An isoleucine on one of the target's helices sits at the centre of this site, with a set of strands to one side and polar residues around the rim. The target is a predicted Fe-Mo cluster-binding protein of the NifX family from Eubacteriales, and the binder is a nanobody. Nothing here rests on measured binding: every structure and effect is a prediction.

Target sequence: MIIAVTYDNGMINQHFGKTQYMKIYETDESGEIQKVHLESMGKHSHHGIAGYIKEIGVDTLICGGLGQGAVDSLEAAGITIYGGNTGNCDSAVIKFLHGEMKQNSQANCNHHHHHDS

Starting nanobody: QVQLVESGGGLVQPGGSLRLSCVASGFTFSRNTTLVFGWFRQAPGKEREGLSLIMTGVYELTSYSDSVKGRFTISRDNAKNTVYLQMNSLKPEDTAVYYCVALQITDDDPNRYWGQGTQVTVSS

A model of the two together, with the target as the first chain:
Amino acid sequence: MIIAVTYDNGMINQHFGKTQYMKIYETDESGEIQKVHLESMGKHSHHGIAGYIKEIGVDTLICGGLGQGAVDSLEAAGITIYGGNTGNCDSAVIKFLHGEMKQNSQANCNHHHHHDS
Amino acid sequence: QVQLVESGGGLVQPGGSLRLSCVASGFTFSRNTTLVFGWFRQAPGKEREGLSLIMTGVYELTSYSDSVKGRFTISRDNAKNTVYLQMNSLKPEDTAVYYCVALQITDDDPNRYWGQGTQVTVSS
Repeated sequence: MIIAVTYDNGMINQHFGKTQYMKIYETDESGEIQKVHLESMGKHSHHGIAGYIKEIGVDTLICGGLGQGAVDSLEAAGITIYGGNTGNCDSAVIKFLHGEMKQNSQANCNHHHHHDS
Repeated sequence: QVQLVESGGGLVQPGGSLRLSCVASGFTFSRNTTLVFGWFRQAPGKEREGLSLIMTGVYELTSYSDSVKGRFTISRDNAKNTVYLQMNSLKPEDTAVYYCVALQITDDDPNRYWGQGTQVTVSS
């Protein structure tokens, strides 16, 4: 399994489209982490990010907030989304691997604000 | 030099209890270091089985395999750098070598450290 986390200096990046790095975790069949590295997103945008991480073999994305366009692109690429997370990247992956993280593919962009008045 | 030293194994009757200890030393920490402790066991002729893990700090997590959930409890004493496995309601099927394991994650491939193992035998 190959898991990507949106990365900001050890923490989960809350801005998917602006993510410069993903932290990539590769597990064996038992779910044990075998390889870890930081992957540069380079010049990719929201849709470019999904295509790129699919090319490197990512199965699962753990992230904070993301827009509906990003959700659509990731789902079209066959990537499972665990959104709405904060905190440390490594800890989030450990929680995920031990079945303690709920899947969430809901977009959390600011399409509607109750405070615009 | 990272070291994990298990103790507390031995012979116990079915239904009994044992408490395993794992004293950890020699870890070097950086800002991006995440450290997770766990217990594994391996019975003769079987694959190594993960039993439990503990992760402390900003995010706290304890986890158990279905085979031990409700009978085994993992805990940690940070002041003593010691991780415990309290094993209750022991069964002959729990007979195995028990290993303390530490996973140290940085921005590169993780380091995994194993103790020498301690034998637990559940028999009349």

Numbering runs sequentially along each chain, without an antibody scheme. At the start, the central isoleucine, target I94, is surrounded by the binder's V36, L53, M55, L61 and I105. The binder's CDR3 loop also lies along the strands, forming salt bridges from its D107 to target K23 and from its R112 to target E32. Every substitution is in the binder. Each step is made on the current lead and compared with it, and only predicted gains are carried forward.

Step 1, Y59->D in CDR2, is expected to help and is kept. The tyrosine rests against target G87, N88 and S91, whereas the aspartate only grazes these and K95. Losing packing is not an obvious benefit, but a small acid may suit this polar rim and its nearby lysine better than a ring does.

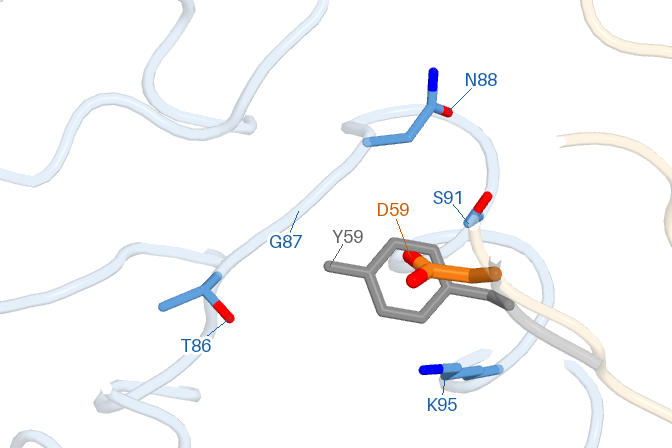
Y59->D beside target G87, N88, S91 and K95, with the old side chain gray, the new one orange and target residues blue. In every panel, a dashed line is a polar contact in that particular model; a bond that most other predictions lack is treated as absent in the text.

Step 2, D59->K/D108->I, gives a predicted loss. The lysine finds no stable partner, while position 108 in CDR3 just brushes target V36 with either side chain. Repulsion from target K95 is plausible, although the effects of the substitutions cannot be separated.

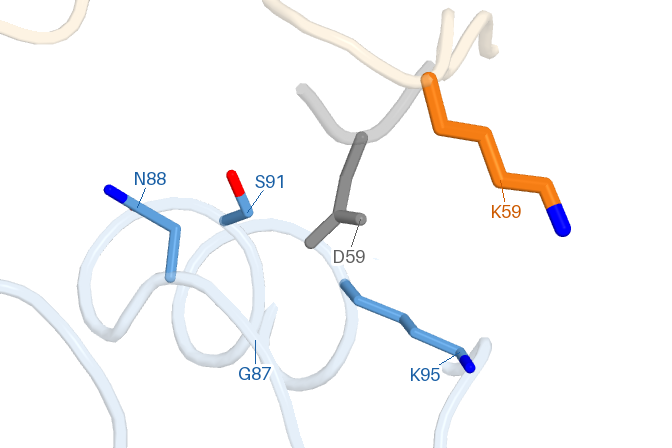
D59->K with target G87, N88, S91 and K95.

Step 3, R112->Y in CDR3, leaves predicted binding about the same, so arginine stays. The salt bridge to target E32 goes, but tyrosine preserves the hydrogen bond to the backbone of target I33. Exposed charge pairs often contribute little, because water competes for both partners.

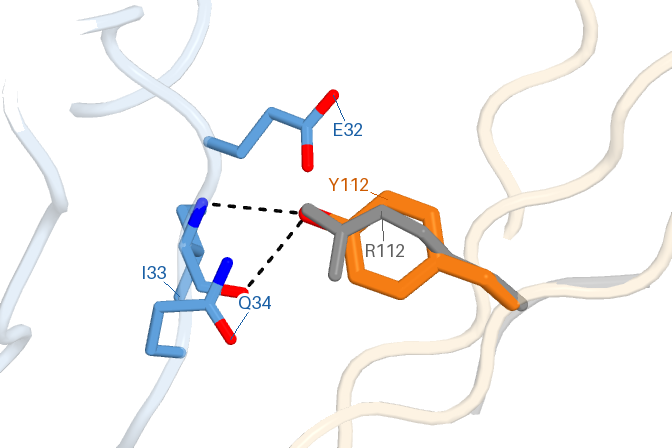
R112->Y with target E32, I33 and Q34.

With D107->Y in step 4, predicted binding is weaker. This CDR3 position still lies against target L38 and trades its salt bridge with K23 for a hydrogen bond to Y7. The missing charge is the tempting explanation, but the side chain has also grown considerably, and the ring may fit poorly against the strands.

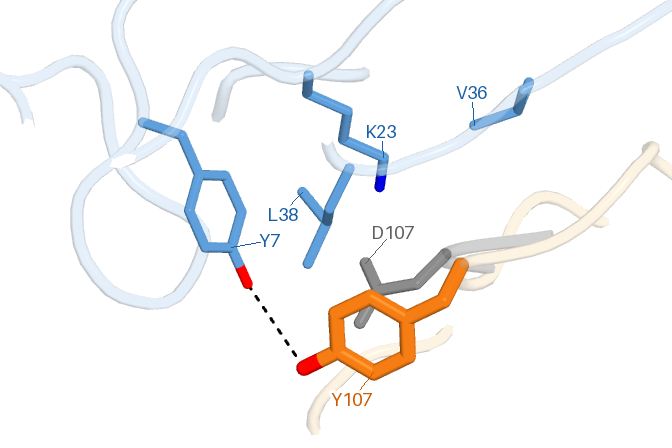
D107->Y among target Y7, K23, V36 and L38.

Step 5, D108->M, makes no appreciable predicted difference and is set aside. Methionine, like aspartate, only skims target V36. A hydrophobic side chain presumably earns little where it has so little to lean on.

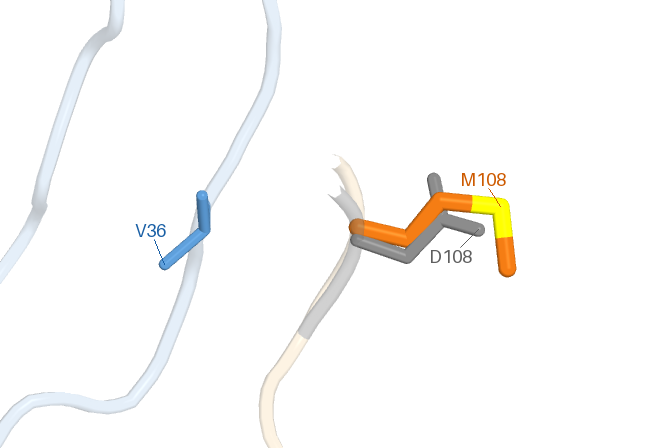
D108->M near target V36.

Step 6, N32->V/R112->N, brings a large predicted loss. In the current lead, N32 of CDR1 hydrogen-bonds to target Y7, and R112 engages target E32 and the I33 backbone. The variant cannot be placed reliably on the target, so its contacts are unknown. Valine has no polar group and asparagine lacks arginine's reach, and either or both may matter.

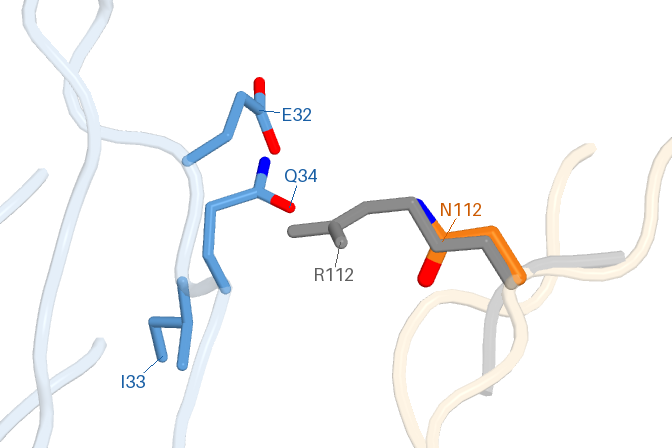
R112->N near target E32, I33 and Q34, with the variant laid onto the earlier design's pose.

In step 7, R112->H is predicted to be roughly neutral and is not adopted. Histidine behaves much as tyrosine does, giving up the salt bridge to target E32 while bonding to the I33 backbone. That backbone bond may be the more useful part of this position's job.

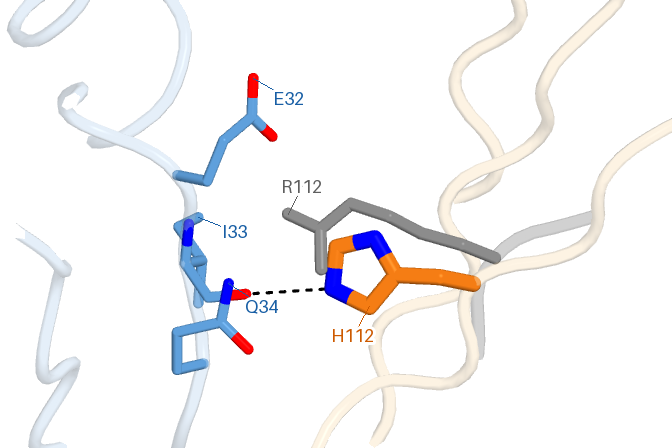
R112->H beside target E32, I33 and Q34.

Step 8, I105->H in CDR3, is expected to hurt badly. Isoleucine nestles against target D90 and I94, and with histidine no dependable binding arrangement emerges. A flat, polar ring probably makes a poor replacement for a branched hydrocarbon where the helix meets the strands.

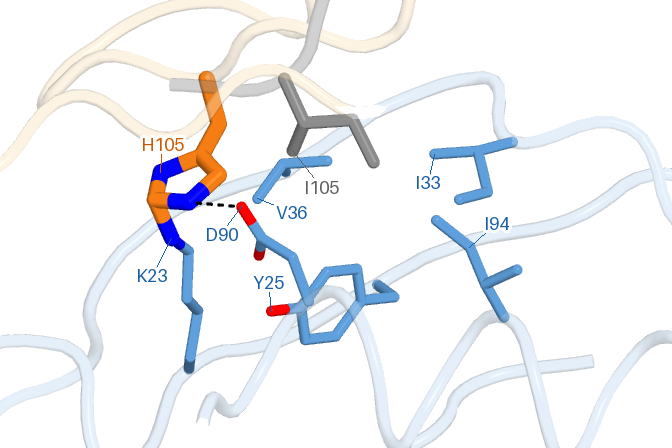
I105->H among target K23, Y25, I33, V36, D90 and I94.

Step 9, M55->V in CDR2, yields a predicted gain and becomes the current lead. Methionine touches target S91 and I94, while valine in this model concentrates on I94. Elsewhere, the binder's framework residue S63 gains a hydrogen bond to target E100. A short, branched side chain may cover the isoleucine with less flexibility to surrender on binding.

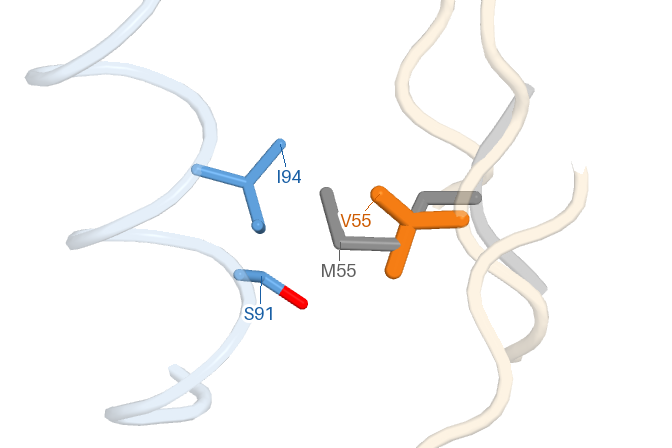
M55->V with target S91 and I94.

After N32->S/D107->W in step 10, predicted binding is much weaker. Both positions lose their hydrogen bonds to target Y7. Serine makes only glancing contact with target D90, and tryptophan keeps the contact with L38 but has no salt bridge to K23. A bulky ring at 107 is again a suspect, though serine may share the blame.

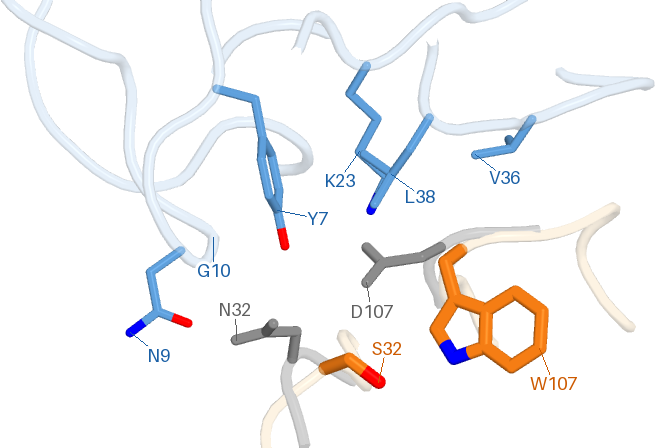
N32->S/D107->W with target Y7, N9, K23 and L38.

Step 11, L61->F/D108->E, is expected to help, and both substitutions are retained. In CDR2, phenylalanine keeps leucine's contacts with target I94 and K95 and extends to S91, while glutamate remains at the fringe of target V36. Relative to the previous lead, binder T34 also gains a hydrogen bond to target N88, and binder I105 gains contact with I94. Broader coverage of the helix is a reasonable explanation, but neither substitution is tested alone.

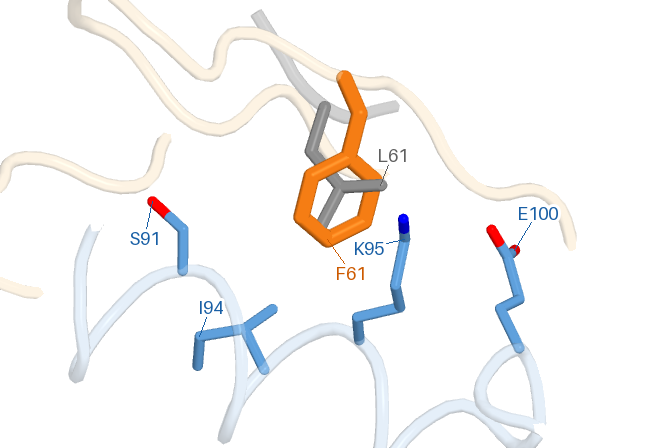
L61->F beside target S91, I94, K95 and E100.

Step 12 is D109->S/R112->Y, and predicted binding is stronger, so the pair joins the current lead. Serine gives up aspartate's packing against target K35 and its hydrogen bonds to the target V36 backbone, leaving only a faint touch. Tyrosine replaces the salt bridge with packing against target E32 and I33, and keeps the I33 backbone bond.

Contacts shift along the rest of CDR3 too: I105 trades target I94 for target V36, D107 settles against target Y7, and P110 gains target K35. Since R112->Y alone is neutral in step 3, the benefit may come from serine, from the combination or from the changed background.

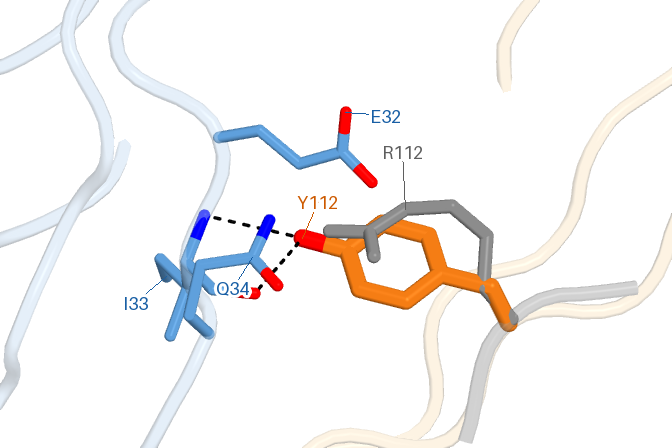
R112->Y alongside target E32, I33 and Q34.

For I105->Y in step 13, the result is a large predicted loss. Isoleucine contacts target V36 and D90, whereas tyrosine meets I33, D90 and I94. Its neighbours give ground: binder V36 loses target I94, D107 loses its packing against target Y7, and P110 loses target I33. The ring seems to disturb the surrounding fit, despite a new hydrogen bond from binder S63 to target H98.

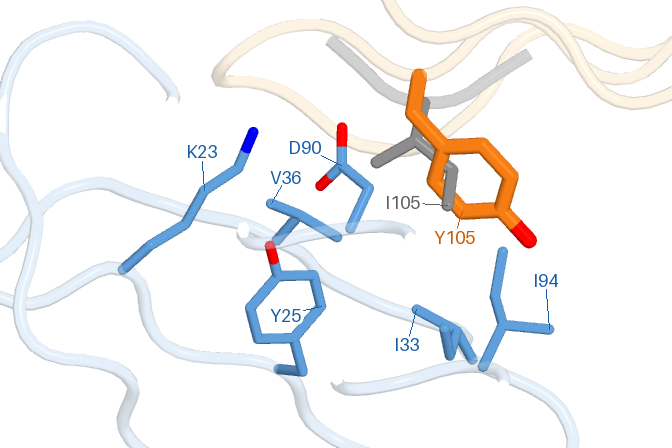
I105->Y among target I33, V36, D90 and I94.

Step 14, T34->N in CDR1, is expected to hurt. Threonine hydrogen-bonds to target N88 and D90 and rests against the latter, while asparagine bonds to N88 and S91. Binder N32 also loses its hold on target Y7, N9 and G10, which suggests that even a modest polar swap can unsettle the loop around it.

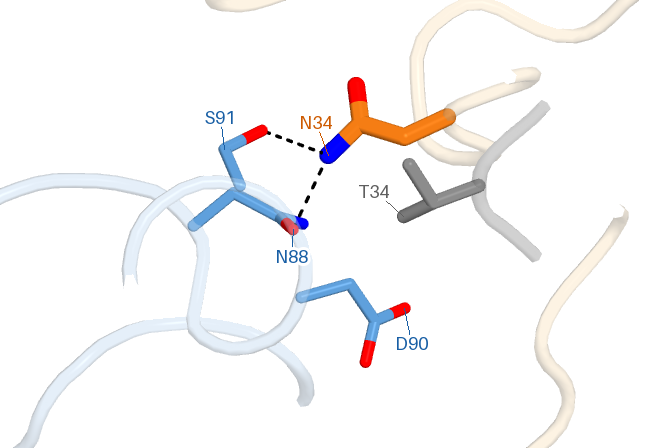
T34->N with target N88, D90 and S91.

In step 15, F61->M/I105->N makes predicted binding far weaker. The current lead has F61 against target I94 and K95, and I105 against target V36 and D90, but the variant's placement is too uncertain to read contacts from. The result fits the earlier sensitivity of position 105, although removing the ring at 61 may contribute.

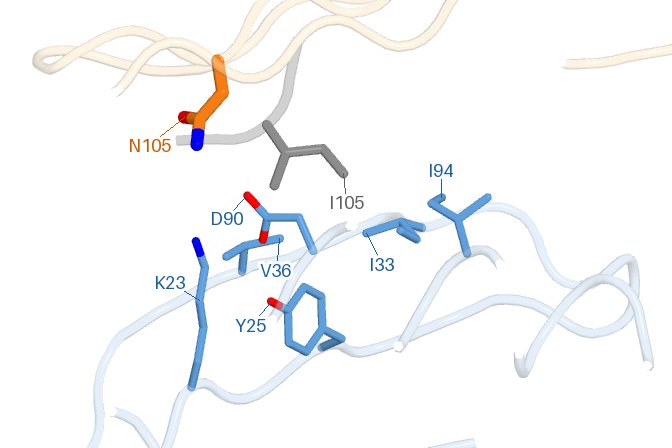
I105->N near target V36, D90 and I94, with the variant superimposed on the earlier design's pose.

Step 16, D107->S, produces essentially no predicted change, and aspartate stays. Serine keeps the contact with target L38 while losing those with Y7 and the salt bridge to K23. This sharpens the reading of step 4: if the charge is dispensable, tyrosine's bulk is the likelier problem.

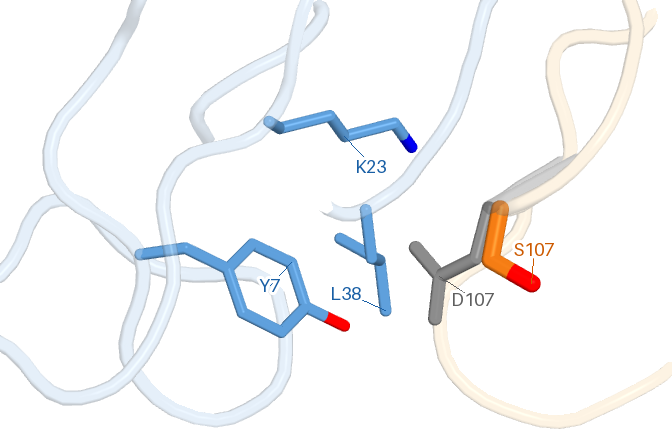
D107->S with target Y7, K23 and L38.

With N32->H/D107->E in step 17, predicted binding holds about level, and the pair is not taken up. Asparagine bonds to target Y7 and N9 and touches G10, whereas histidine lies against N9 and bonds to its backbone. Glutamate preserves aspartate's contacts with target Y7 and L38 without the K23 salt bridge, which again appears optional.

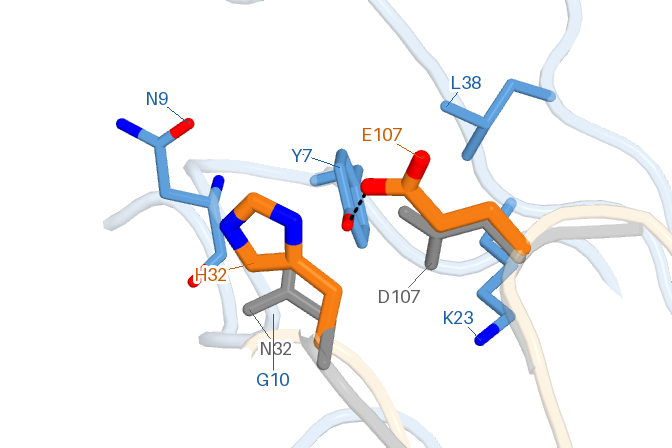
N32->H/D107->E among target Y7, N9, G10, K23 and L38.

The best design overall is the lead from step 12, carrying M55->V/Y59->D/L61->F/D108->E/D109->S/R112->Y. Its predicted binding is much stronger than that of the starting nanobody, and its interface is modelled with confidence.

Final nanobody: QVQLVESGGGLVQPGGSLRLSCVASGFTFSRNTTLVFGWFRQAPGKEREGLSLIVTGVDEFTSYSDSVKGRFTISRDNAKNTVYLQMNSLKPEDTAVYYCVALQITDESPNYYWGQGTQVTVSS

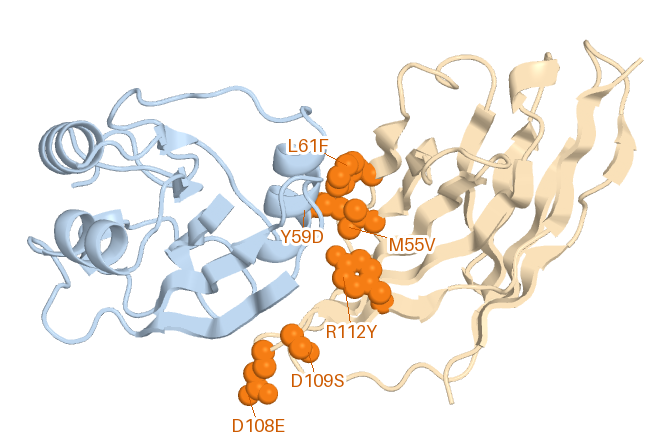
The final complex, with the target pale blue, the binder pale orange and the side chains that differ from the start as orange spheres.

The predictions favor a binder that covers target I94 with well-fitted hydrophobic side chains: its own V36 and L53, a compact V55 and, less certainly, an aromatic F61. Beside them, position 105 is best left as isoleucine, since every variant with a ring or polar residue there shows a large predicted loss. At the rim, the models prefer aspartate to tyrosine at binder position 59, threonine at 34 to engage target N88 and D90, and probably a hydrogen-bonding residue at 32 that reaches target Y7 or N9.

Along the strands, the favored CDR3 bonds to target K23 through the T106 backbone and lays P110 across target I33 to V36. Position 112 appears to need a side chain that can bond to the target I33 backbone, with tyrosine favored alongside S109. Position 107 accepts small or acidic residues, and 108 has little contact to offer. The things to avoid are bulky aromatics at 105 and 107 and possibly a positive charge at 59, while the salt bridges to target K23 and E32 seem to matter less than a close fit.